# Minibinder trials against an SbsA Ig-like domain-containing protein from Pseudothermotoga

Target sequence: MQQVYVLSFTTGSVASPPEIFWTSPRDSEENVALNSFLYVRFNKKISQGPNWEQIVLKTEAGQTVQIQKLISYETQLEIRPLERLKPNTVYLLTLPAGCVIEPTGATFQSTTIIKFRTEYRSGSI

Starting binder: QEELSEEERERLARRAERTMREFDEAAREANEEVEREEDEEERRRIHRRFGRRFDRLMRQVRSYSRRLGVRWAYGRRVEERQ

In silico complex, binder last:
């Protein structure tokens, strides 16, 4: 007679923080279109974490940009500026530790700043 | 720089929508492939491959969006109002 038992743990359930594997724009990207949305993809399923509200987009000068934040495709953070971005302007997207959480309870640990510059608006003489 | 005729705008818009559908499909494919793979190095390889595909598709989408004055989210365009 063969006994079969069910293990009481979930395979792959070791708590490991979500990690970023792709962004658009990339850090230090230039000529970013003024009507861009911003994307951050994680290596795991995510949901809003304790510091979700501290996800922020600012100009380099410190002006806060109004944004909508949402999760798409289970693993993607999407940042939607409510208005077109200003031309030839440096922006900083801050993704603080704790901004997203994965299903086993581990939070994003690697506070990340994605810096980018928008395209010029033509008009020089 | 050049203005688009209404017919050209419609053709470009349809092309942009197709490209966004490709992005939607790629996003789902990436999740599915990673979910089927338990090996961490292979998972990283999958993510790198799809990262390059996302880069290509997003460049195309932004090009179309710039010319059409629209924005794209969730694989759907979001119209801008004046």
């Amino acid at each position: 007679m063969q006994q079969v038992y069910v293990l009481s743990f979930t395979t792959g359930s070791v708590a490991s923080p979500p990690e970023i594997f792709w962004t658009s724009p990339r850090d230090s990207e230039e000529n970013v279109a003024l009507n861009s949305f911003l994307y951050v993809r994680f290596n795991k399923k995510i949901s809003q974490g304790p510091n979700w509200e501290q996800i922020v987009l600012k100009t380099e000068a410190g002006q806060t940009v109004q944004i909508q934040k949402l999760i798409s495709y289970e693993t993607q953070l999407e940042i939607r500026p409510l208005e077109r971005l200003k031309p030839n302007t440096v922006y900083l997207l801050t993704l603080p530790a704790g901004c997203v959480i994965e299903p086993t309870g581990a939070t994003f640990q690697s506070t990340t700043i994605i810096k980018f510059r928008t395209e010029y608006r033509s008009g020089s003489i | 720089q050049e203005e688009l005729s209404e017919e050209e705008r419609e053709r470009l818009a349809r092309r942009a929508e197709r490209t966004m559908r490709e992005f939607d499909e790629a996003a789902r494919e990436a999740n599915e492939e990673v979910e089927r793979e338990e090996d961490e190095e292979e998972r990283r390889r999958i993510h790198r491959r799809f990262g390059r595909r996302f880069d290509r598709l997003m460049r195309q989408v932004r090009s179309y969006s710039r010319r059409l004055g629209v924005r794209w989210a969730y694989g759907r365009r979001v119209e801008e109002r004046q």

All structures and binding outcomes here are computed predictions, and none has been tested by experiment.

## The binder's strands and second helix

Trial 1 introduces Q1D, R71F, Y74H and E80P. The variant is predicted to bind better and becomes the parent sequence. Binder Phe71 still rests against target Asn35, but loses the arginine's contact with target Phe37 and its hydrogen bond to the Pro81 backbone. Binder His74 gives up the tyrosine's packing against target Leu70 and Ser72, while positions 1 and 80 make no lasting contact. These contacts do not explain the gain.

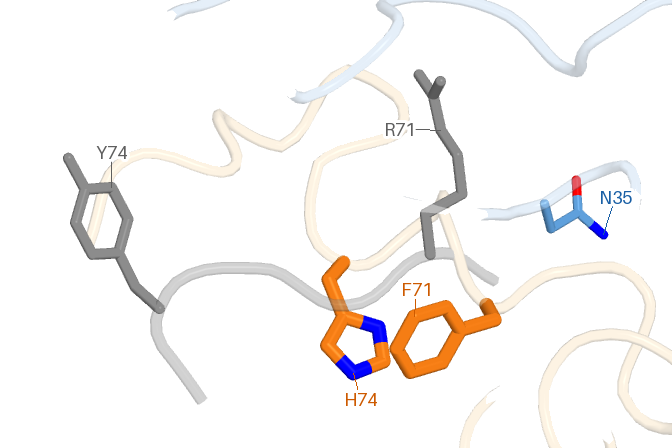
Y74H and R71F near target Asn35, with the old binder laid onto the new pose, old side chains in gray, new ones in orange and target residues in blue. These views use one predicted model apiece and draw its polar contacts as dashes; a bond that most other predictions lack is treated as absent in the text.

Trial 2 adds V34A, H47F, W72F and V78I. Predicted binding improves, and all four carry forward. Binder Phe47 lies against target Phe21 and Asn43, as the histidine did, and binder Ile78 newly reaches target Phe37. Binder Ala34 loses a faint contact, and position 72 stays marginal. Better nonpolar cover for the target's phenylalanines may account for the gain, though no mutation is isolated.

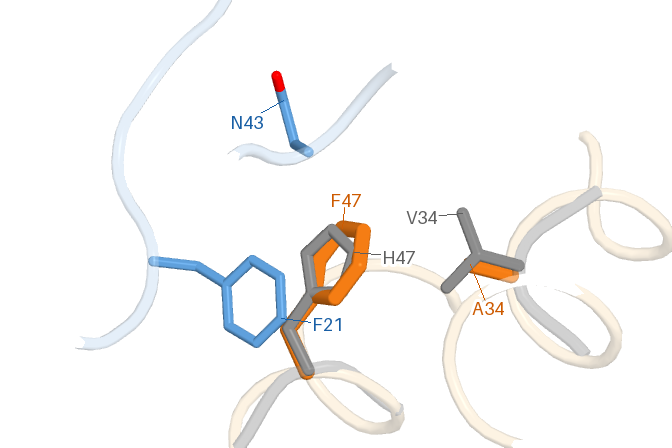
H47F and V34A, with target Phe21 and Asn43.

## Hydrogen bonds around target Arg41 and Ser24

Trial 3 combines N31D, F54M, F71E and H74Y. It is predicted to bind far worse and is dropped. No reliable pose emerges, so only the parent's contacts offer clues. There, binder Asn31 hydrogen-bonds to target Arg41, Thr75 and the Tyr73 backbone, and binder Phe54 covers target Phe21, Trp22 and Arg41. Binder Phe71 now spans target Asn35 to Phe37, Glu83 and Arg84, while binder His74 now bonds to target Tyr73, Glu78 and Arg80. Placing a glutamate near target Glu83 is one of several plausible costs.

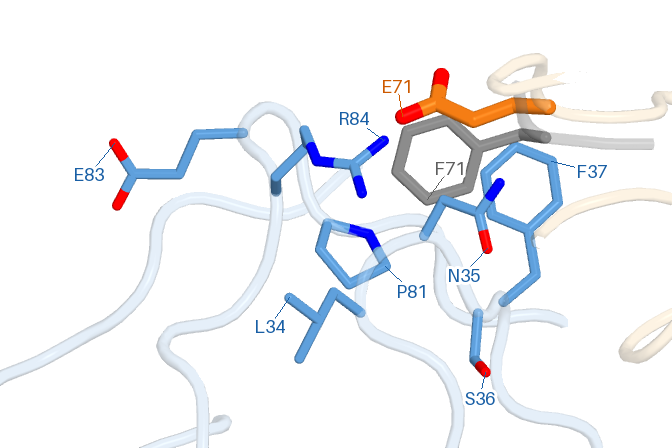
F71E among target Asn35, Phe37, Glu83 and Arg84.

Trial 4 makes A27V, R62H and F72R. Predicted binding is far worse, with no dependable placement, so the parent sequence stays. Its Arg62 hydrogen-bonds to target Ser24, Ser36 and the Ser24 and Phe37 backbones, a network that histidine is probably too short to span. The other mutations enlarge a residue beside target Arg41 and Tyr73 and bring charge near target Phe37 and Tyr39.

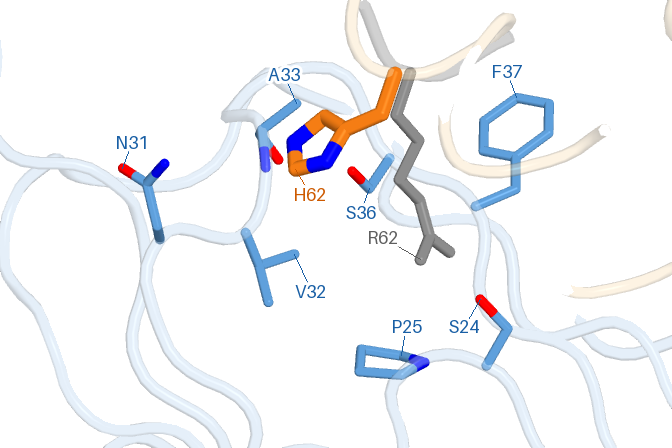
R62H laid onto the earlier pose, with target Ser24, Ser36 and Phe37.

Trial 5, with N31Q, D55F, M58Q and G69Q, is predicted to bind far worse and is discarded. The complex is too uncertain to read. Lengthening binder Asn31 may misalign its hydrogen bonds, and phenylalanine cannot replace the bond from binder Asp55 to target Trp22. Glutamine also makes binder position 58 polar where methionine lies against target Tyr39.

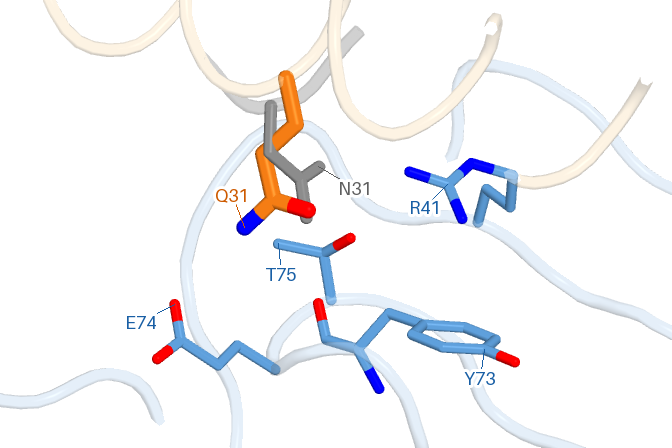
N31Q laid onto the earlier pose, with target Arg41, Tyr73 and Thr75.

Trial 6 tests F23I, R62I, F72L and I78M. This variant is predicted to bind far worse, settles into no clear pose and is not kept. An isoleucine side chain can make none of binder Arg62's hydrogen bonds. The binder also loses the Phe23 ring against target Trp22 and Tyr39, and changes positions 72 and 78 beside target Phe37, so the damage may be shared.

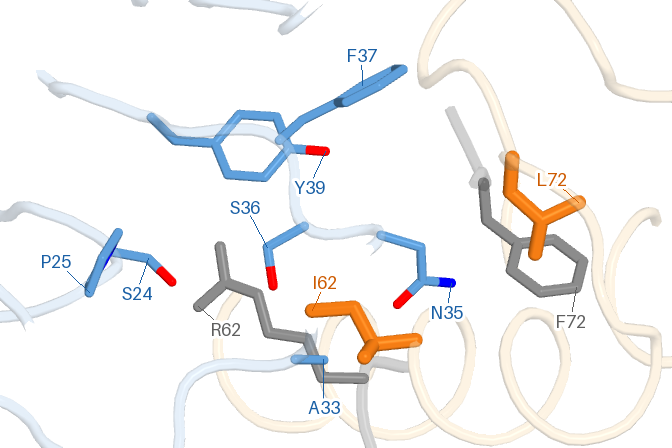
R62I and F72L, with target Ser24, Ser36, Phe37 and Tyr39.

## The target loop around Asn35

Trial 7 brings F47E, R66M, V70I and A73T. Predicted binding falls sharply, no trustworthy pose remains, and the parent stands. Methionine cannot reproduce binder Arg66's salt bridge to target Glu119 or its bond to the target Asn31 backbone. The binder also presents a charge to target Phe21 and a larger, polar group to target Phe37, either of which could disturb packing.

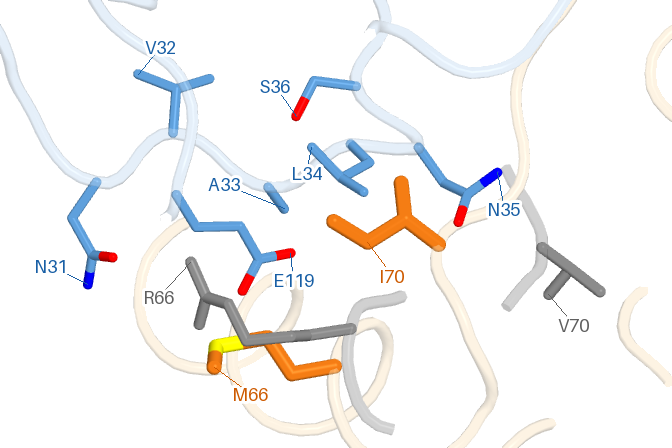
R66M and V70I laid onto the earlier pose, with target Asn31, Ala33, Asn35 and Glu119.

Trial 8 applies R28A, R43Y, G69S and F71V, is predicted to bind far worse, and is set aside. Its placement is unresolved. In the parent, binder Arg28 leans on target Tyr73, and binder Arg43 bonds to the target Asn43 backbone. Both arginines are gone, and valine probably covers much less of the target's loops than binder Phe71 does.

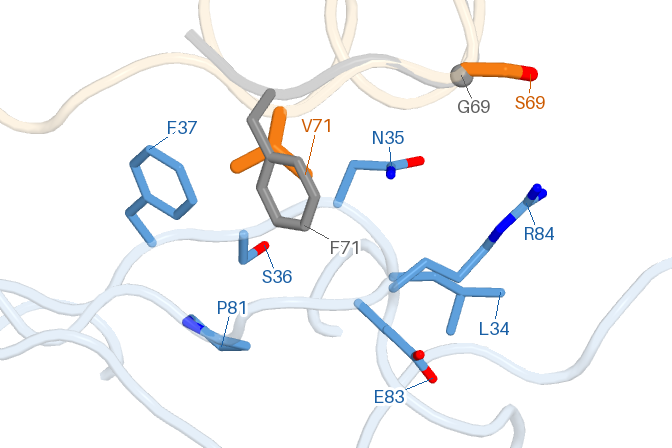
F71V and G69S laid onto the earlier pose, with target Asn35, Phe37 and Arg84.

Trial 9 makes D55M, M58W, R66V and F71W. Binding is again predicted to be far worse, without a credible pose, and nothing carries forward. The binder loses its polar partners for target Trp22 and Glu119, while the tryptophans may crowd target Tyr39 and the Asn35 loop.

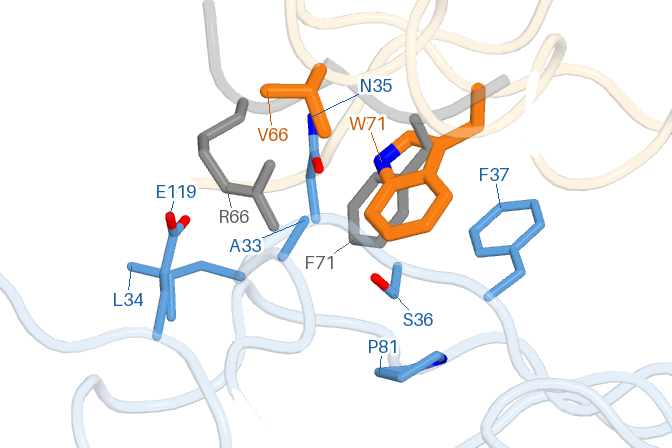
F71W and R66V, with target Ala33, Asn35, Phe37 and Glu119.

## The helices across the target's aromatic face

Trial 10 introduces A13V, A16G and A27V. The result is predicted to bind better and becomes the parent sequence. Binder Val27 keeps the contact with target Tyr73 and trades a backbone hydrogen bond to target Arg41 for packing against it. Binder Arg62 also gains contact with target Ala33. Valine may fill the space more fully, although binder positions 13 and 16, which lack stable target contacts, could contribute indirectly. A27V alone now seems an unlikely cause of the loss in trial 4.

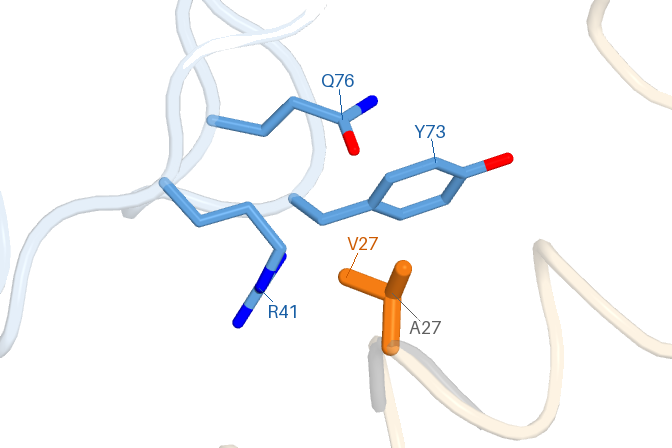
A27V beside target Arg41, Tyr73 and Gln76.

Trial 11 tests R28V, A30S, E40H and I78W. Predicted binding is about unchanged, and the parent is retained. Binder Val28 still meets target Tyr73, and binder Trp78 still meets target Phe37. Binder Ser30 only grazes target Phe21 and Arg41, and position 40 remains unengaged. These sites appear tolerant when packing survives.

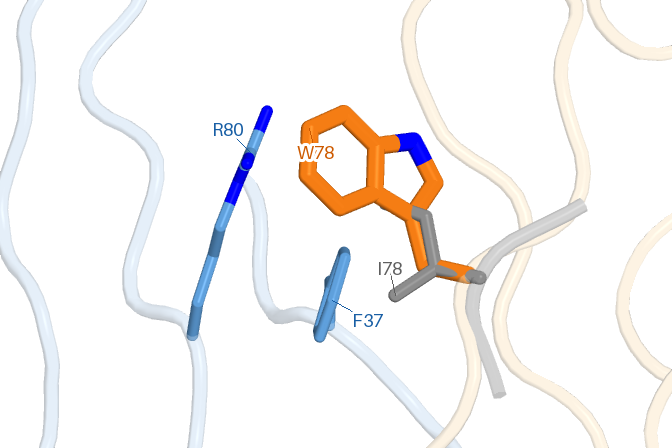
I78W beside target Phe37 and Arg80.

Trial 12, carrying E38T, F54W and R62N, is predicted to bind worse and is dropped. Binder Trp54 keeps the phenylalanine's partners, and binder Thr38 loses only glancing contacts. Binder Asn62 still touches target Ala33 but makes none of the arginine's bonds to target Ser24, Ser36 and Phe37. Its shorter reach is the likeliest cause, though it is not tested alone.

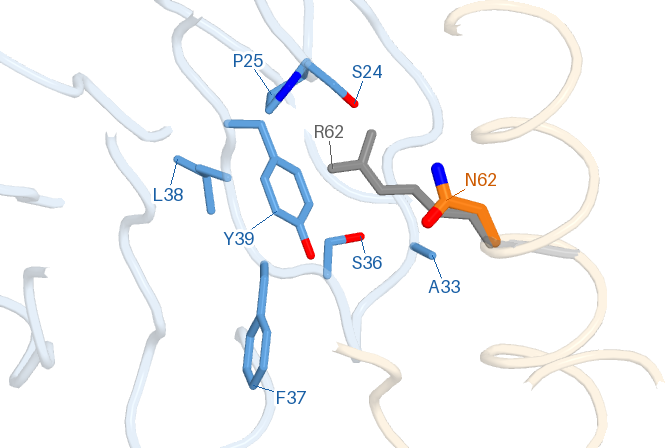
R62N, with target Ser24, Ala33, Ser36 and Phe37.

Trial 13 combines E2N, D24E, E40F and F54M. The prediction is for worse binding, so the parent stays. Binder Glu24 rests on target Tyr73 without the aspartate's hydrogen bond. Binder Met54 retains the ring's partners, and positions 2 and 40 make no lasting contact. Elsewhere, binder His74 loses target Tyr73 and its bond to target Glu78. These losses may outweigh a new bond from the binder Gly51 backbone to target Trp22.

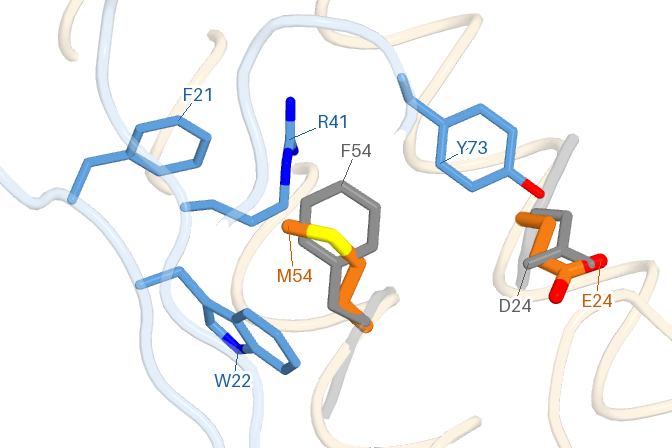
F54M and D24E, with target Phe21, Trp22, Arg41 and Tyr73.

## The binder's C-terminal segment

Trial 14 restores starting residues through F71R, H74Y and P80E. It is predicted to bind far worse and is not adopted. Binder Arg71 bonds to the target Asn35 backbone but loses the ring's contacts with target Ser36 and Arg84. Binder Tyr74 touches target Tyr73 without any of the histidine's hydrogen bonds, and binder Ala73 leaves target Phe37. Binder Glu80 gains a salt bridge to target Arg84 and, along with the binder Ser65 and Val70 backbones, bonds to target Asn35. These new polar contacts apparently cannot make up for the losses.

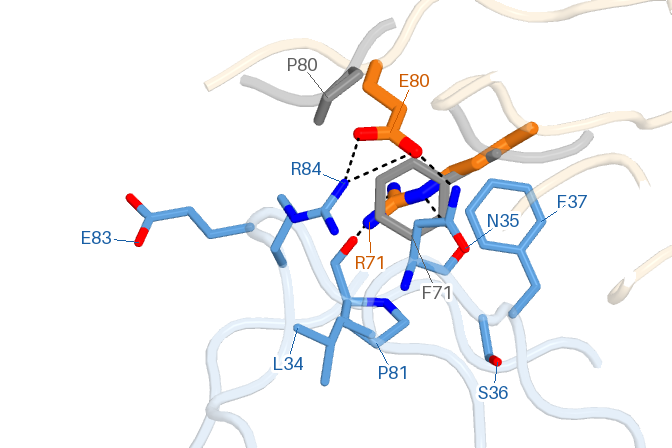
F71R and P80E, with target Asn35, Ser36, Phe37 and Arg84.

Trial 15 makes E40L, R43K and P80L, leaving predicted binding about level and the parent in place. Binder Lys43 loses the bond to the target Asn43 backbone, binder Leu80 gains packing against target Leu82 and Glu83, and position 40 stays out of contact. The effects may be small or may cancel.

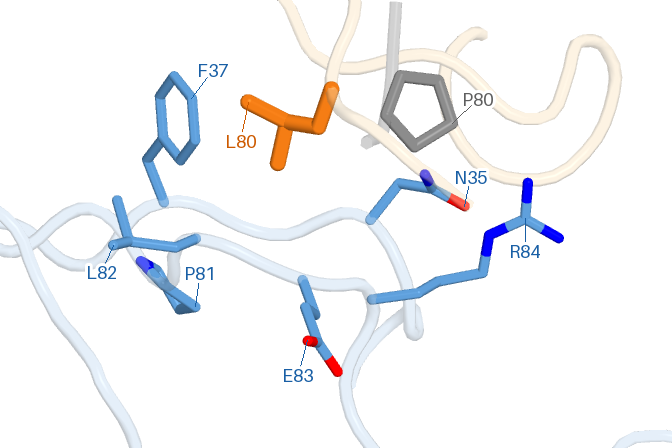
P80L near target Leu82, Glu83 and Arg84.

Trial 16 tests S65F, F72L and P80A. The variant is predicted to bind far worse, has no convincing pose and is discarded. All three parent residues only brush the target, so their contacts explain little. Phenylalanine might crowd target Asn35, or the ring at binder position 72 might support the binder's own fold.

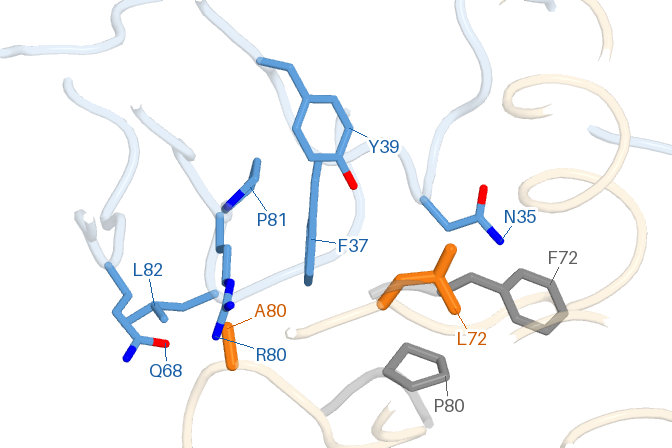
F72L and P80A, with target Asn35, Phe37 and Tyr39.

## The whole interface

The best design comes from trial 10 and is predicted to bind far better than the start, with a confidently modelled interface. It carries Q1D, A13V, A16G, A27V, V34A, H47F, R71F, W72F, Y74H, V78I and E80P.

Final binder: DEELSEEERERLVRRGERTMREFDEAVREANEEAEREEDEEERRRIFRRFGRRFDRLMRQVRSYSRRLGVFFAHGRRIEPRQ

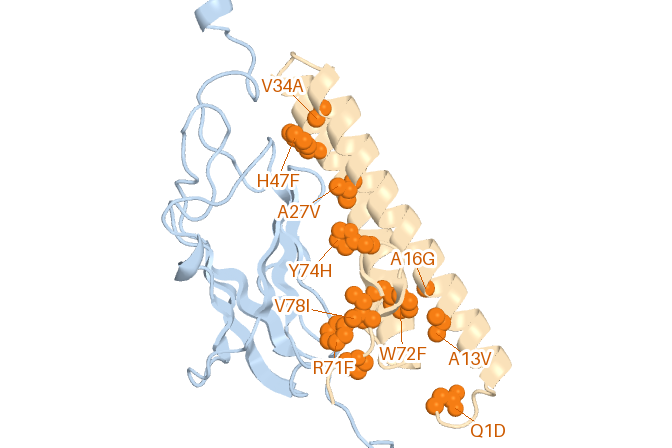
The final complex, with the target in pale blue, the binder in pale orange and side chains that differ from the start as orange spheres.

The predictions favor nonpolar cover for the target's aromatic residues. Binder Phe23, Phe47, Phe54 and Met58 cover target Phe21, Trp22 and Tyr39, while binder Val27 meets target Tyr73. Target Phe37 takes binder Phe71, a small Ala73 and a bulky hydrophobic residue at binder position 78.

Around this packing, they favor polar side chains of suitable reach: binder Arg62 for target Ser24 and Ser36, binder Arg66 for target Glu119, and binder Asp55 for target Trp22 and Arg26. The binder's compact Asp24, Asn31 and His74 supply the hydrogen bonds around target Tyr73.

Binder positions 28, 40, 43 and 80 accept some variation. The predictions argue against shortening binder Arg62 or Arg66, lengthening Asp24 or Asn31, replacing Phe71 or His74, removing the aromatic ring at 72, or putting acidic side chains into the aromatic packing. Because every trial changes several residues, each single-position preference remains an inference.